# Side-chain recognition between a minibinder and tRNA dimethylallyltransferase

The target was tRNA dimethylallyltransferase.

Target sequence: MDETRVILIAGPTASGKSGLALRLAEELGGMVINADAMQVYSELRVLTARPDAEAEARVPHALYGTVAAADAYSAGRYVSDVTDALEQARQCGLRPIIVGGTGLYFKALTDGLSPIPPIDDDVRAHWRAEAAEHGARHLHGVLSGRDPEMAMRLAPGDTQRIVRALEVLESTGRSLAEWQRLPGEPLLPETETVRLLVAPEREELVRRIDRRFDGMVGEGALEEVQQLDALGLDPALPLMGALGVRPFRRHLAGEIGLETAIEASKIETRQYAKRQVTWSRRNMSSWNRLSAQQMECSVGQIMHFVQNAD

Starting binder sequence: MSLREFLRIYLTDSQVDDFFQDMKELHGDEPTEIEIRYFARSFLFIKVNAYLTLKDVRDALNS

A model of the two together, with the target as the first chain:
């Protein structure tokens, strides 16, 4: 029985992937887990299309609105948080359904993490101090005696690479060259997953993007940005670059009219969706593609199609 | 140092090529310095388990 496999649902913004995830979770007894880098943040629910209270009442949800905008959330924290959510789902007898548009997050889950262990701070500090005191040529000599393969690859003046090779060797007992030959260790290997890529036609996707953005404006997206702007956050923080934020901030500053801000936001969203589609075509070519018509099928039909197509 | 020189501290040549392809596909032809720093931190963590701060990346690229 493949009832224990994790379901992954990727797709561009406005593609309907969240609705599919919700239907699958209701029918299969699942938990919906976020894979969108903007939806982790609490400050923008409407503008980022984060699930509303109705959706959250229907099935359990994880990793939505759990991070403050001031926090520069990382792929590393994402993998850790997904690991915890997967364990929570297992303990509750719920099937995990991971849905989102952030390709790098899916890549982190499916391509695997490097098996190189974290380097101890003391080891890192030691070799950086040795490099500062004795110079790269001296450390290349040390490396030559301890790791000839790496020493042959590295120019004697390449301080940063020499230090990295020594750090890895001392912390792990194994040459960086050996580590680099090992494949990654995926959290979610192919045999443990069902992988769905939502792929509506381009013209329909554009219409959905524009309609959804108009809905967001009617639901208070500008007011959300006004409240976010009032926090005085560093403009370099990730949420400050969310689609629509910069055009609305320019409008609030009196630089452009509201209609101009809305149109700019729609253009940015269409361009982002195009990049998501391009990225998924190259990086998710093995995923089971679902057309708009197939997304309308029953959960049983969708799961039967995917299992038998592999 | 240059972005490519920085990445080669941690990555094989093949992985560096993957970095630039992924960055172009995810952020387009003209990514901002901020986008580059966030992507580099994430990519290096995934590919080589390098725990870099955004400041670490910024300082390396400005040196």
């Amino acid at each position: 029985m493949d009832e224990t496999r994790v379901i992954l649902i990727a797709g561009p913004t406005a593609s309907g992937k969240s609705g599919l995830a919700l239907r699958l979770a209701e029918e299969l007894g699942g938990m919906v887990i976020n894979a969108d880098a903007m939806q982790v943040y609490s400050e923008l629910r409407v503008l980022t299309a984060r699930p509303d209270a109705e959706a959250e009442a229907r099935v359990p949800h994880a990793l939505y609105g759990t991070v403050a905008a001031a926090d520069a959330y990382s792929a590393g924290r994402y993998v850790s948080d997904v690991t915890d959510a997967l364990e929570q789902a297992r303990q509750c007898g719920l099937r995990p359904i991971i849905v989102g548009g952030t390709g790098l997050y899916f890549k982190a889950l499916t391509d695997g993490l490097s098996p190189i262990p974290p380097i101890d701070d003391d080891v890192r500090a030691h070799w950086r101090a040795e490099a500062a005191e004795h110079g790269a040529r001296h450390l290349h000599g040390v490396l030559s005696g301890r790791d000839p393969e790496m020493a042959m690859r590295l120019a004697p003046g390449d301080t940063q690479r020499i230090v990295r090779a020594l750090e890895v060797l001392e912390s792990t007992g194994r040459s960086l060259a050996e580590w680099q030959r090992l494949p990654g260790e995926p959290l979610l290997p192919e045999t443990e997953t069902v992988r769905l890529l939502v792929a509506p036609e381009r013209e329909e996707l554009v219409r959905r993007i524009d309609r959804r953005f108009d809905g967001m404006v009617g639901e208070g997206a500008l007011e959300e940005v006004q409240q976010l702007d009032a926090l005085g956050l560093d403009p370099a923080l990730p949420l400050m670059g969310a689609l629509g934020v910069r055009p609305f901030r320019r409008h609030l500053a009196g630089e452009i009219g509201l209609e101009t801000a809305i149109e700019a936001s729609k253009i940015e969203t269409r361009q982002y969706a195009k990049r998501q589609v391009t990225w998924s075509r190259r990086n998710m070519s093995s995923w089971n593609r679902l057309s708009a018509q197939q997304m309308e099928c029953s959960v049983g039909q969708i799961m039967h199609f995917v299992q038998n197509a592999d | 140092m240059s972005l490519r020189e920085f990445l080669r501290i941690y990555l094989t040549d093949s992985q560096v090529d993957d970095f630039f392809q992924d960055m172009k596909e995810l952020h387009g032809d003209e990514p901002t310095e901020i986008e580059i720093r966030y992507f580099a931190r994430s990519f290096l963590f995934i590919k080589v388990n390098a725990y870099l701060t955004l400041k670490d990346v910024r300082d390396a690229l400005n040196s």

Every structure and binding outcome described here was predicted by computation, and none was measured.

## The flanking helices and loops

Round 1 combined the binder swaps Y10K, D22E, N49R and Y51A, which seemed to hurt predicted binding. In the starting design, Y10 lay against target R164 and Y51 against target P118, D22 formed salt bridges with target K107 and R282, and N49 hydrogen-bonded to the backbone of target I116. The variant could not be placed reliably, so no single swap could be blamed. The starting design remained the running best.

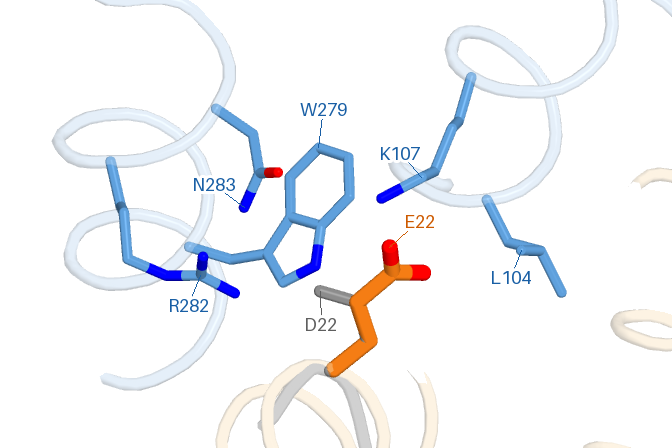
D22E laid onto the earlier pose near target K107, W279 and R282, with the old side chain gray, the new one orange and target residues blue. These views use one predicted model apiece and draw its polar contacts as dashes; the discussion ignores those that don't recur across predictions.

With R8K in place in round 2, predicted binding stayed about level. Lysine kept both the contact with target R161 and the hydrogen bond to it. That bond came from the binder's backbone, which probably explained the tolerance. The swap was not carried forward.

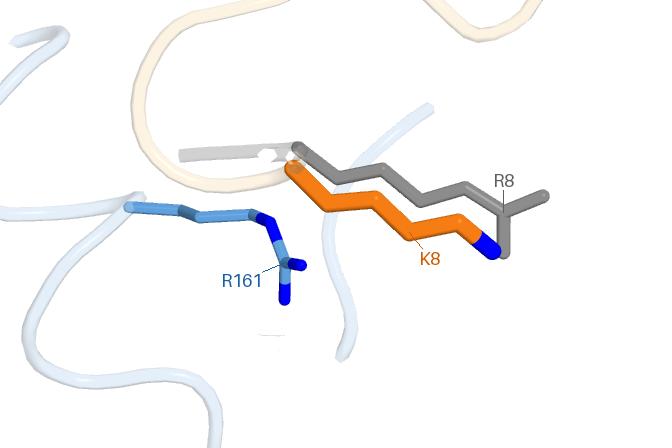
R8K beside target R161.

Round 3 introduced I9M, E25R, F45V and K47L, and the variant was predicted to associate less readily than the running best. No dependable bound structure emerged. Previously, I9 had touched target Q160 and R161, E25 had paired with target R282, F45 had covered target A75, G76 and L113, and the K47 backbone had bonded to target S114. Reversing a charge and shrinking an aromatic side chain were both plausible costs.

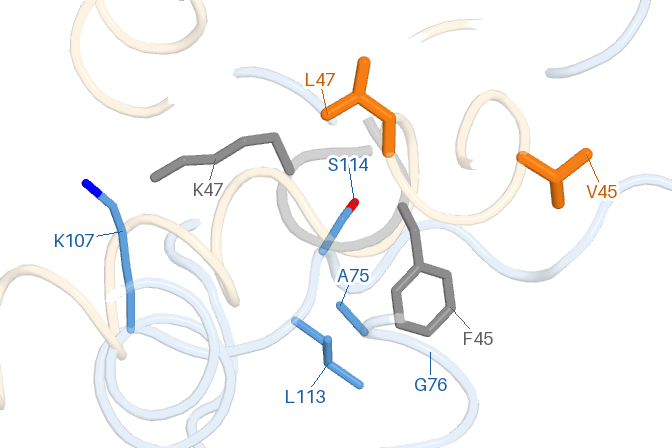
F45V and K47L laid onto the earlier pose, with target A75, G76, K107, L113 and S114.

In round 4, the binder bearing Y10S, V48I, N49D and L54K underperformed the running best in the prediction. Its position on the target was uncertain. The swaps removed the ring that had met target R164, enlarged a residue whose backbone bonded to that arginine, and put a charge where L54 had grazed target A72. Aspartate also lacks asparagine's side-chain hydrogen-bond donor, which may have mattered beside target I116.

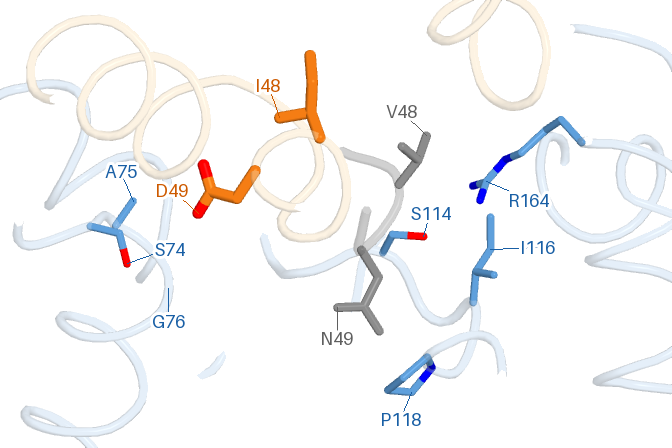
N49D and V48I laid onto the earlier pose, with target S114, I116, P118 and R164.

## The third helix and its surroundings

When T12R and I46F were applied in round 5, binding was predicted to weaken. T12 had rested on target Q180, while I46 had fitted among target A75, L104 and A108 and shared a backbone hydrogen bond with target S114. A rigid phenyl ring may have been too bulky for that hydrophobic site, but the variant had no reliable placement and the arginine could also have contributed.

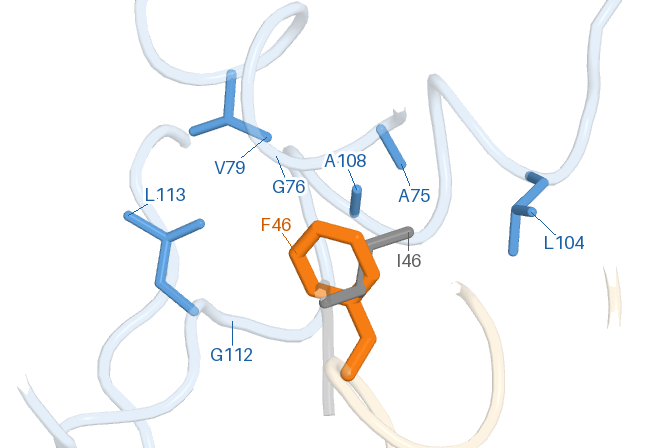
I46F among target A75, L104, A108 and L113.

Under I9V and S42R in round 6, predicted affinity went down, and the binding geometry was unresolved. Valine shortened a side chain that had reached target Q160 and R161. Arginine put a long, positive group where the small S42 had only brushed target A75 and L104. Either lost packing or crowding could have been responsible.

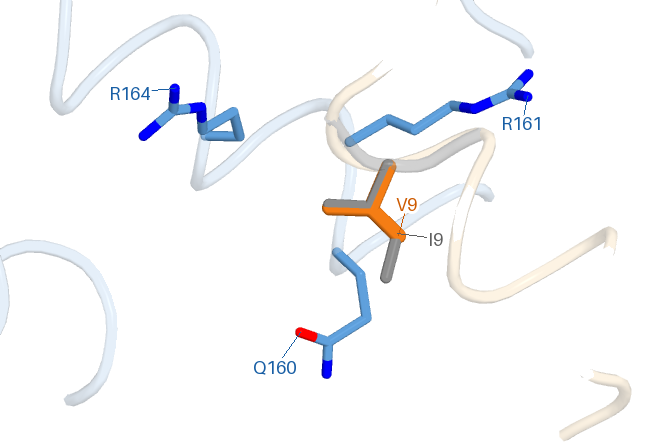
I9V laid onto the earlier pose, with target Q160, R161 and R164.

Round 7 tested N49T alone, and it appeared to harm modelled binding. Asparagine had lain against target I116 and hydrogen-bonded to its backbone, whereas the threonine variant found no convincing bound position. The shorter, branched side chain perhaps could neither preserve that bond nor let the binder's loop make substitutes.

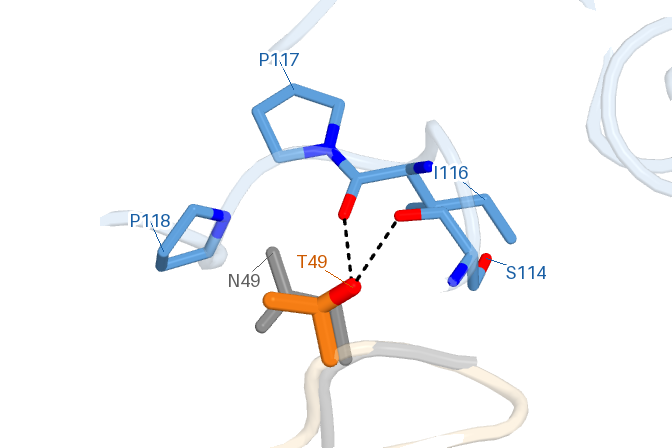
N49T beside target S114, I116, P117 and P118.

With E25Y in place in round 8, computed binding was about unchanged. Tyrosine kept the contact with target W279 but gave up the salt bridge to target R282. Binder D22 also lost its bridge to that arginine, and binder R8 and F45 lost their packing against target R161 and L113, respectively. The contacts did not explain why these losses cost so little. The starting design stayed the running best.

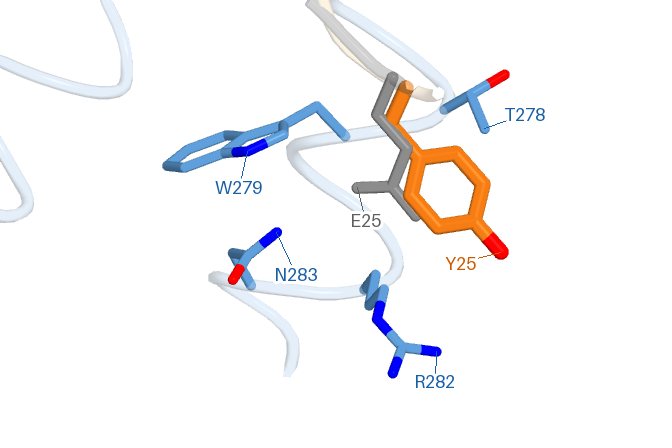
E25Y near target T278, W279, R282 and N283.

Round 9 introduced S42D, and the variant was predicted to associate far more readily than the running best. Where serine had only skimmed target A75 and L104, aspartate settled against target S74 and A75 and hydrogen-bonded to the A75 backbone. The target passes from loop into helix here, and exposed backbone NH groups at the start of a helix are natural partners for a carboxylate. That match was the likely source of the gain. S42D was carried forward.

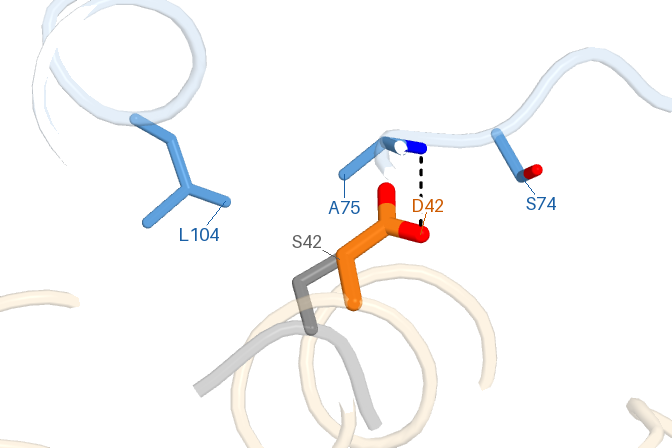
S42D beside target S74, A75 and L104.

In round 10, the binder bearing Y38T and F45W outperformed the running best by a wide predicted margin. Tryptophan kept phenylalanine's contacts with target A75, G76 and L113 and extended to V79, while threonine largely withdrew from target P238. Elsewhere, binder L54 came to rest on target A72 and P238, binder R41 gained a hydrogen bond to the A72 backbone, and binder I46 lost contact with target A75.

The larger ring may have buried more hydrophobic surface, or the smaller residue at position 38 may have let its neighbours approach. The effects could not be separated, and both swaps joined the running best.

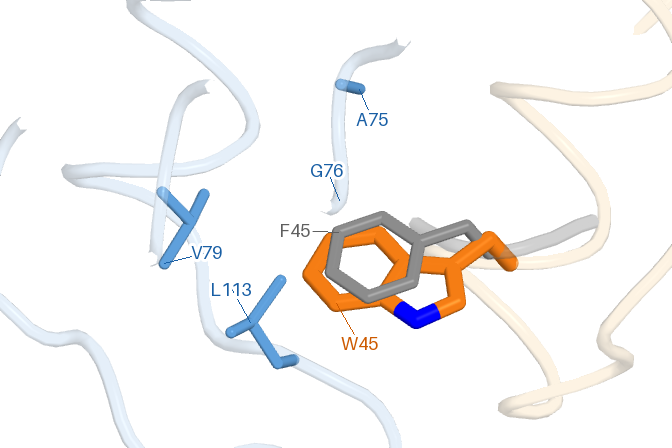
F45W with target A75, G76, V79 and L113.

## The rim and the polar contacts

When I9N, G28Y, K47Y and V48S were applied in round 11, the modelled association weakened. Binder N9 added a hydrogen bond to target Q160, and Y28 leaned on target R275, which glycine had scarcely reached. Y47 bonded to target D111, but the backbone bond from that position to target S114 disappeared. S48 kept its backbone bond to target R164 while losing valine's contact with target I116. New polar contacts must compete with water and may not have repaid these losses.

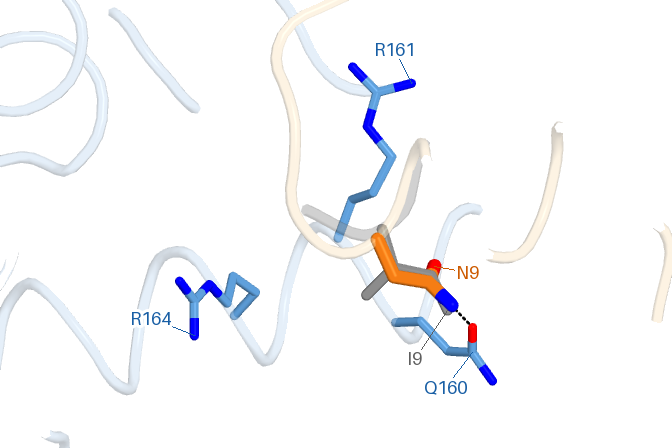
I9N near target Q160, R161 and R164.

Under L26E and R41K in round 12, predicted affinity dropped steeply. Glutamate retained the backbone bond to target R275 but lost leucine's hydrophobic contact with target W279. R41 had lain along target S74 and bonded to the backbones of A72 and Y73, whereas lysine, lacking arginine's broad array of donors, only grazed that loop. Binder L54 also left target A72 and P238, although binder I46 regained target A75. Either swap could have driven the decline.

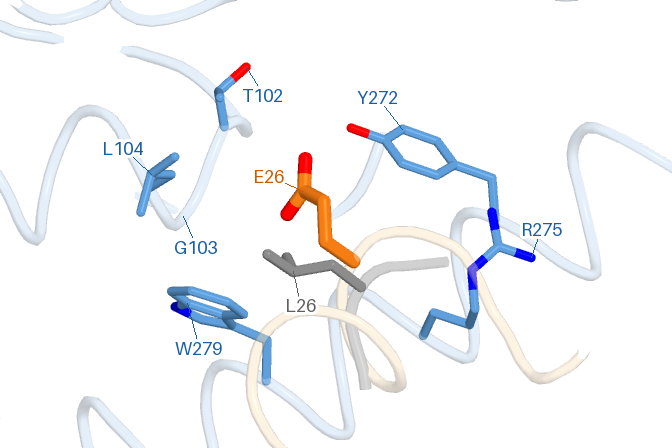
L26E near target L104, Y272, R275 and W279.

Round 13 paired F39I with N49A, which seemed to damage predicted binding severely. The complex could not be modelled with confidence. The swaps removed both the aromatic ring resting on target L104 and the amide bonded to the backbone of target I116. The result was consistent with that of N49T, though the share due to F39I remained unknown.

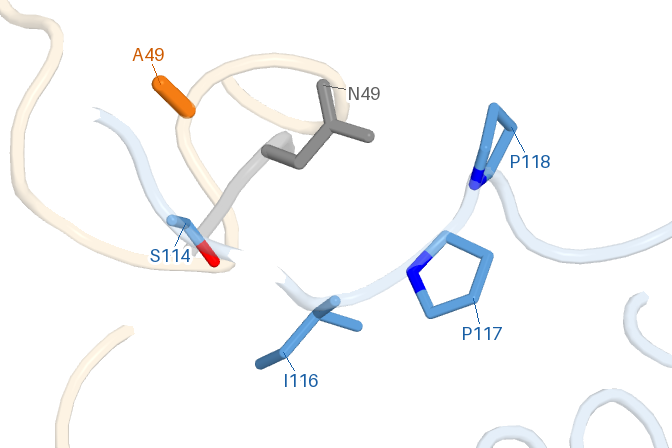
N49A laid onto the earlier pose, with target S114, I116, P117 and P118.

With Q21W and D42N in place in round 14, predicted binding fell sharply, and no trustworthy arrangement was found. Q21 had touched target R282, and D42 had engaged target S74 and the A75 backbone. Asparagine has nearly the shape of aspartate without its charge, so the result fitted a preference for a carboxylate at position 42. The bulky tryptophan was an alternative explanation.

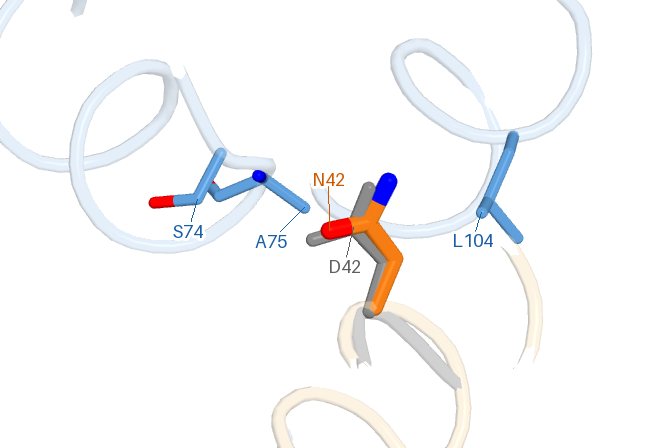
D42N laid onto the earlier pose, with target S74, A75 and L104.

Round 15 introduced R8E, giving a variant expected to associate about as readily as the running best. Glutamate preserved the backbone bond to target R161 and added packing and a salt bridge with it. Together with R8K, this suggested that charge mattered little at position 8, perhaps because water screened it. The swap was not kept.

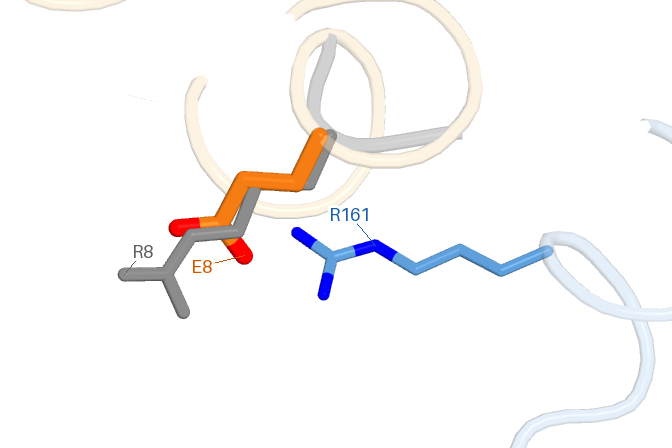
R8E beside target R161.

In round 16, the binder bearing H27W and I34N fell short of the running best in predicted binding. Tryptophan, like histidine, made only glancing contact with target R275. Asparagine stayed against target A236 and added a hydrogen bond to the backbone of target P235, while binder D42 gained contact with target L104. These contacts did not account for the decline, although the nonpolar surface around target A236 may have suited isoleucine better.

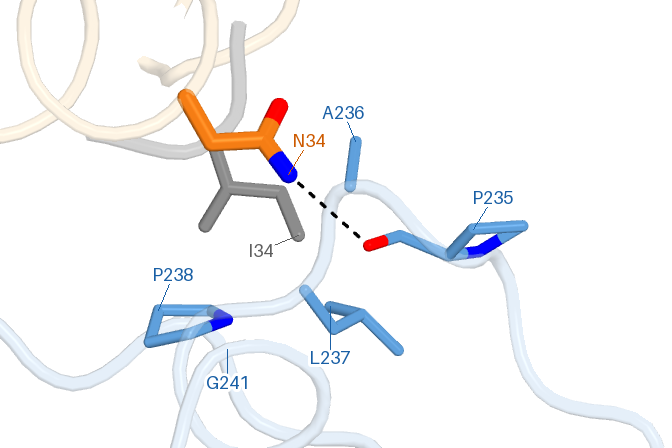
I34N beside target P235, A236, L237 and P238.

## The end of the third helix

When D18E, W45F, V48G and N49G were applied in round 17, binding was predicted to strengthen. The longer E18 formed a salt bridge with target K107, where D18 had made no steady contact. F45 held target A75, G76 and L113 but no longer reached V79. Both glycines gave up contact with target I116, yet G48 kept its backbone bond to target R164 and G49 made new backbone bonds to target S114 and R164. Binder I9 also reached target R164 and binder D22 bonded to target W279, while binder K47 lost its bond to target S114.

Glycine's flexibility may have let the main chain replace what asparagine had supplied, an option less open to the other residues tried at position 49. No swap could be credited alone, and all four were kept.

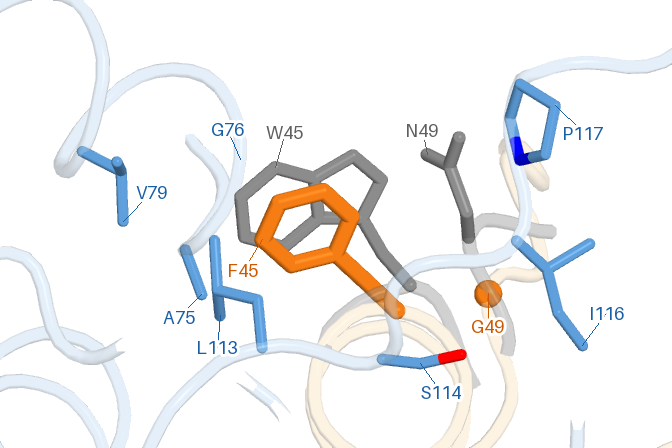
W45F and N49G with target A75, G76, V79, L113, S114 and I116.

## The interface as a whole

The best design of the series came from round 17 and ranked far above the start in predicted binding. It carried D18E, Y38T, S42D, V48G and N49G.

Best binder sequence: MSLREFLRIYLTDSQVDEFFQDMKELHGDEPTEIEIRTFARDFLFIKGGAYLTLKDVRDALNS

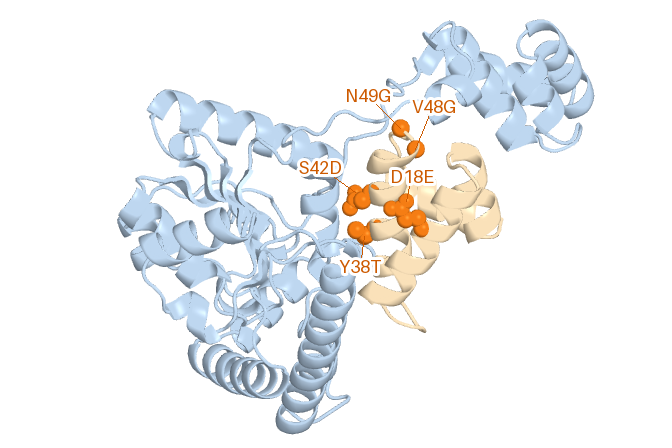
The whole final complex, with the target pale blue, the binder pale orange and the side chains that differ from the start shown as orange spheres.

The predictions most clearly favored aspartate at binder position 42, facing the backbone of target A75. Around it, on the evidence of combined swaps, they favored arginine at 41 for the backbone of target A72 and Y73, phenylalanine or tryptophan at 45, and hydrophobic F39 and I46 against target L104. The best designs also kept binder L26 on target W279 and binder I34 on target A236.

Acidic side chains at binder positions 18, 22 and 25 complemented target K107 and R282, although position 25 accepted tyrosine. Position 8 tolerated either charge. At position 49, the predictions favored asparagine or, alongside glycine at 48, a glycine that bonded through its backbone.

They disfavored threonine at 49. Less certainly, because other swaps accompanied them, they also disfavored replacing the carboxylate at 42, lysine at 41, a small side chain at 45, a bulky ring at 46, and polar replacements for the hydrophobic residues at 9, 26 and 34.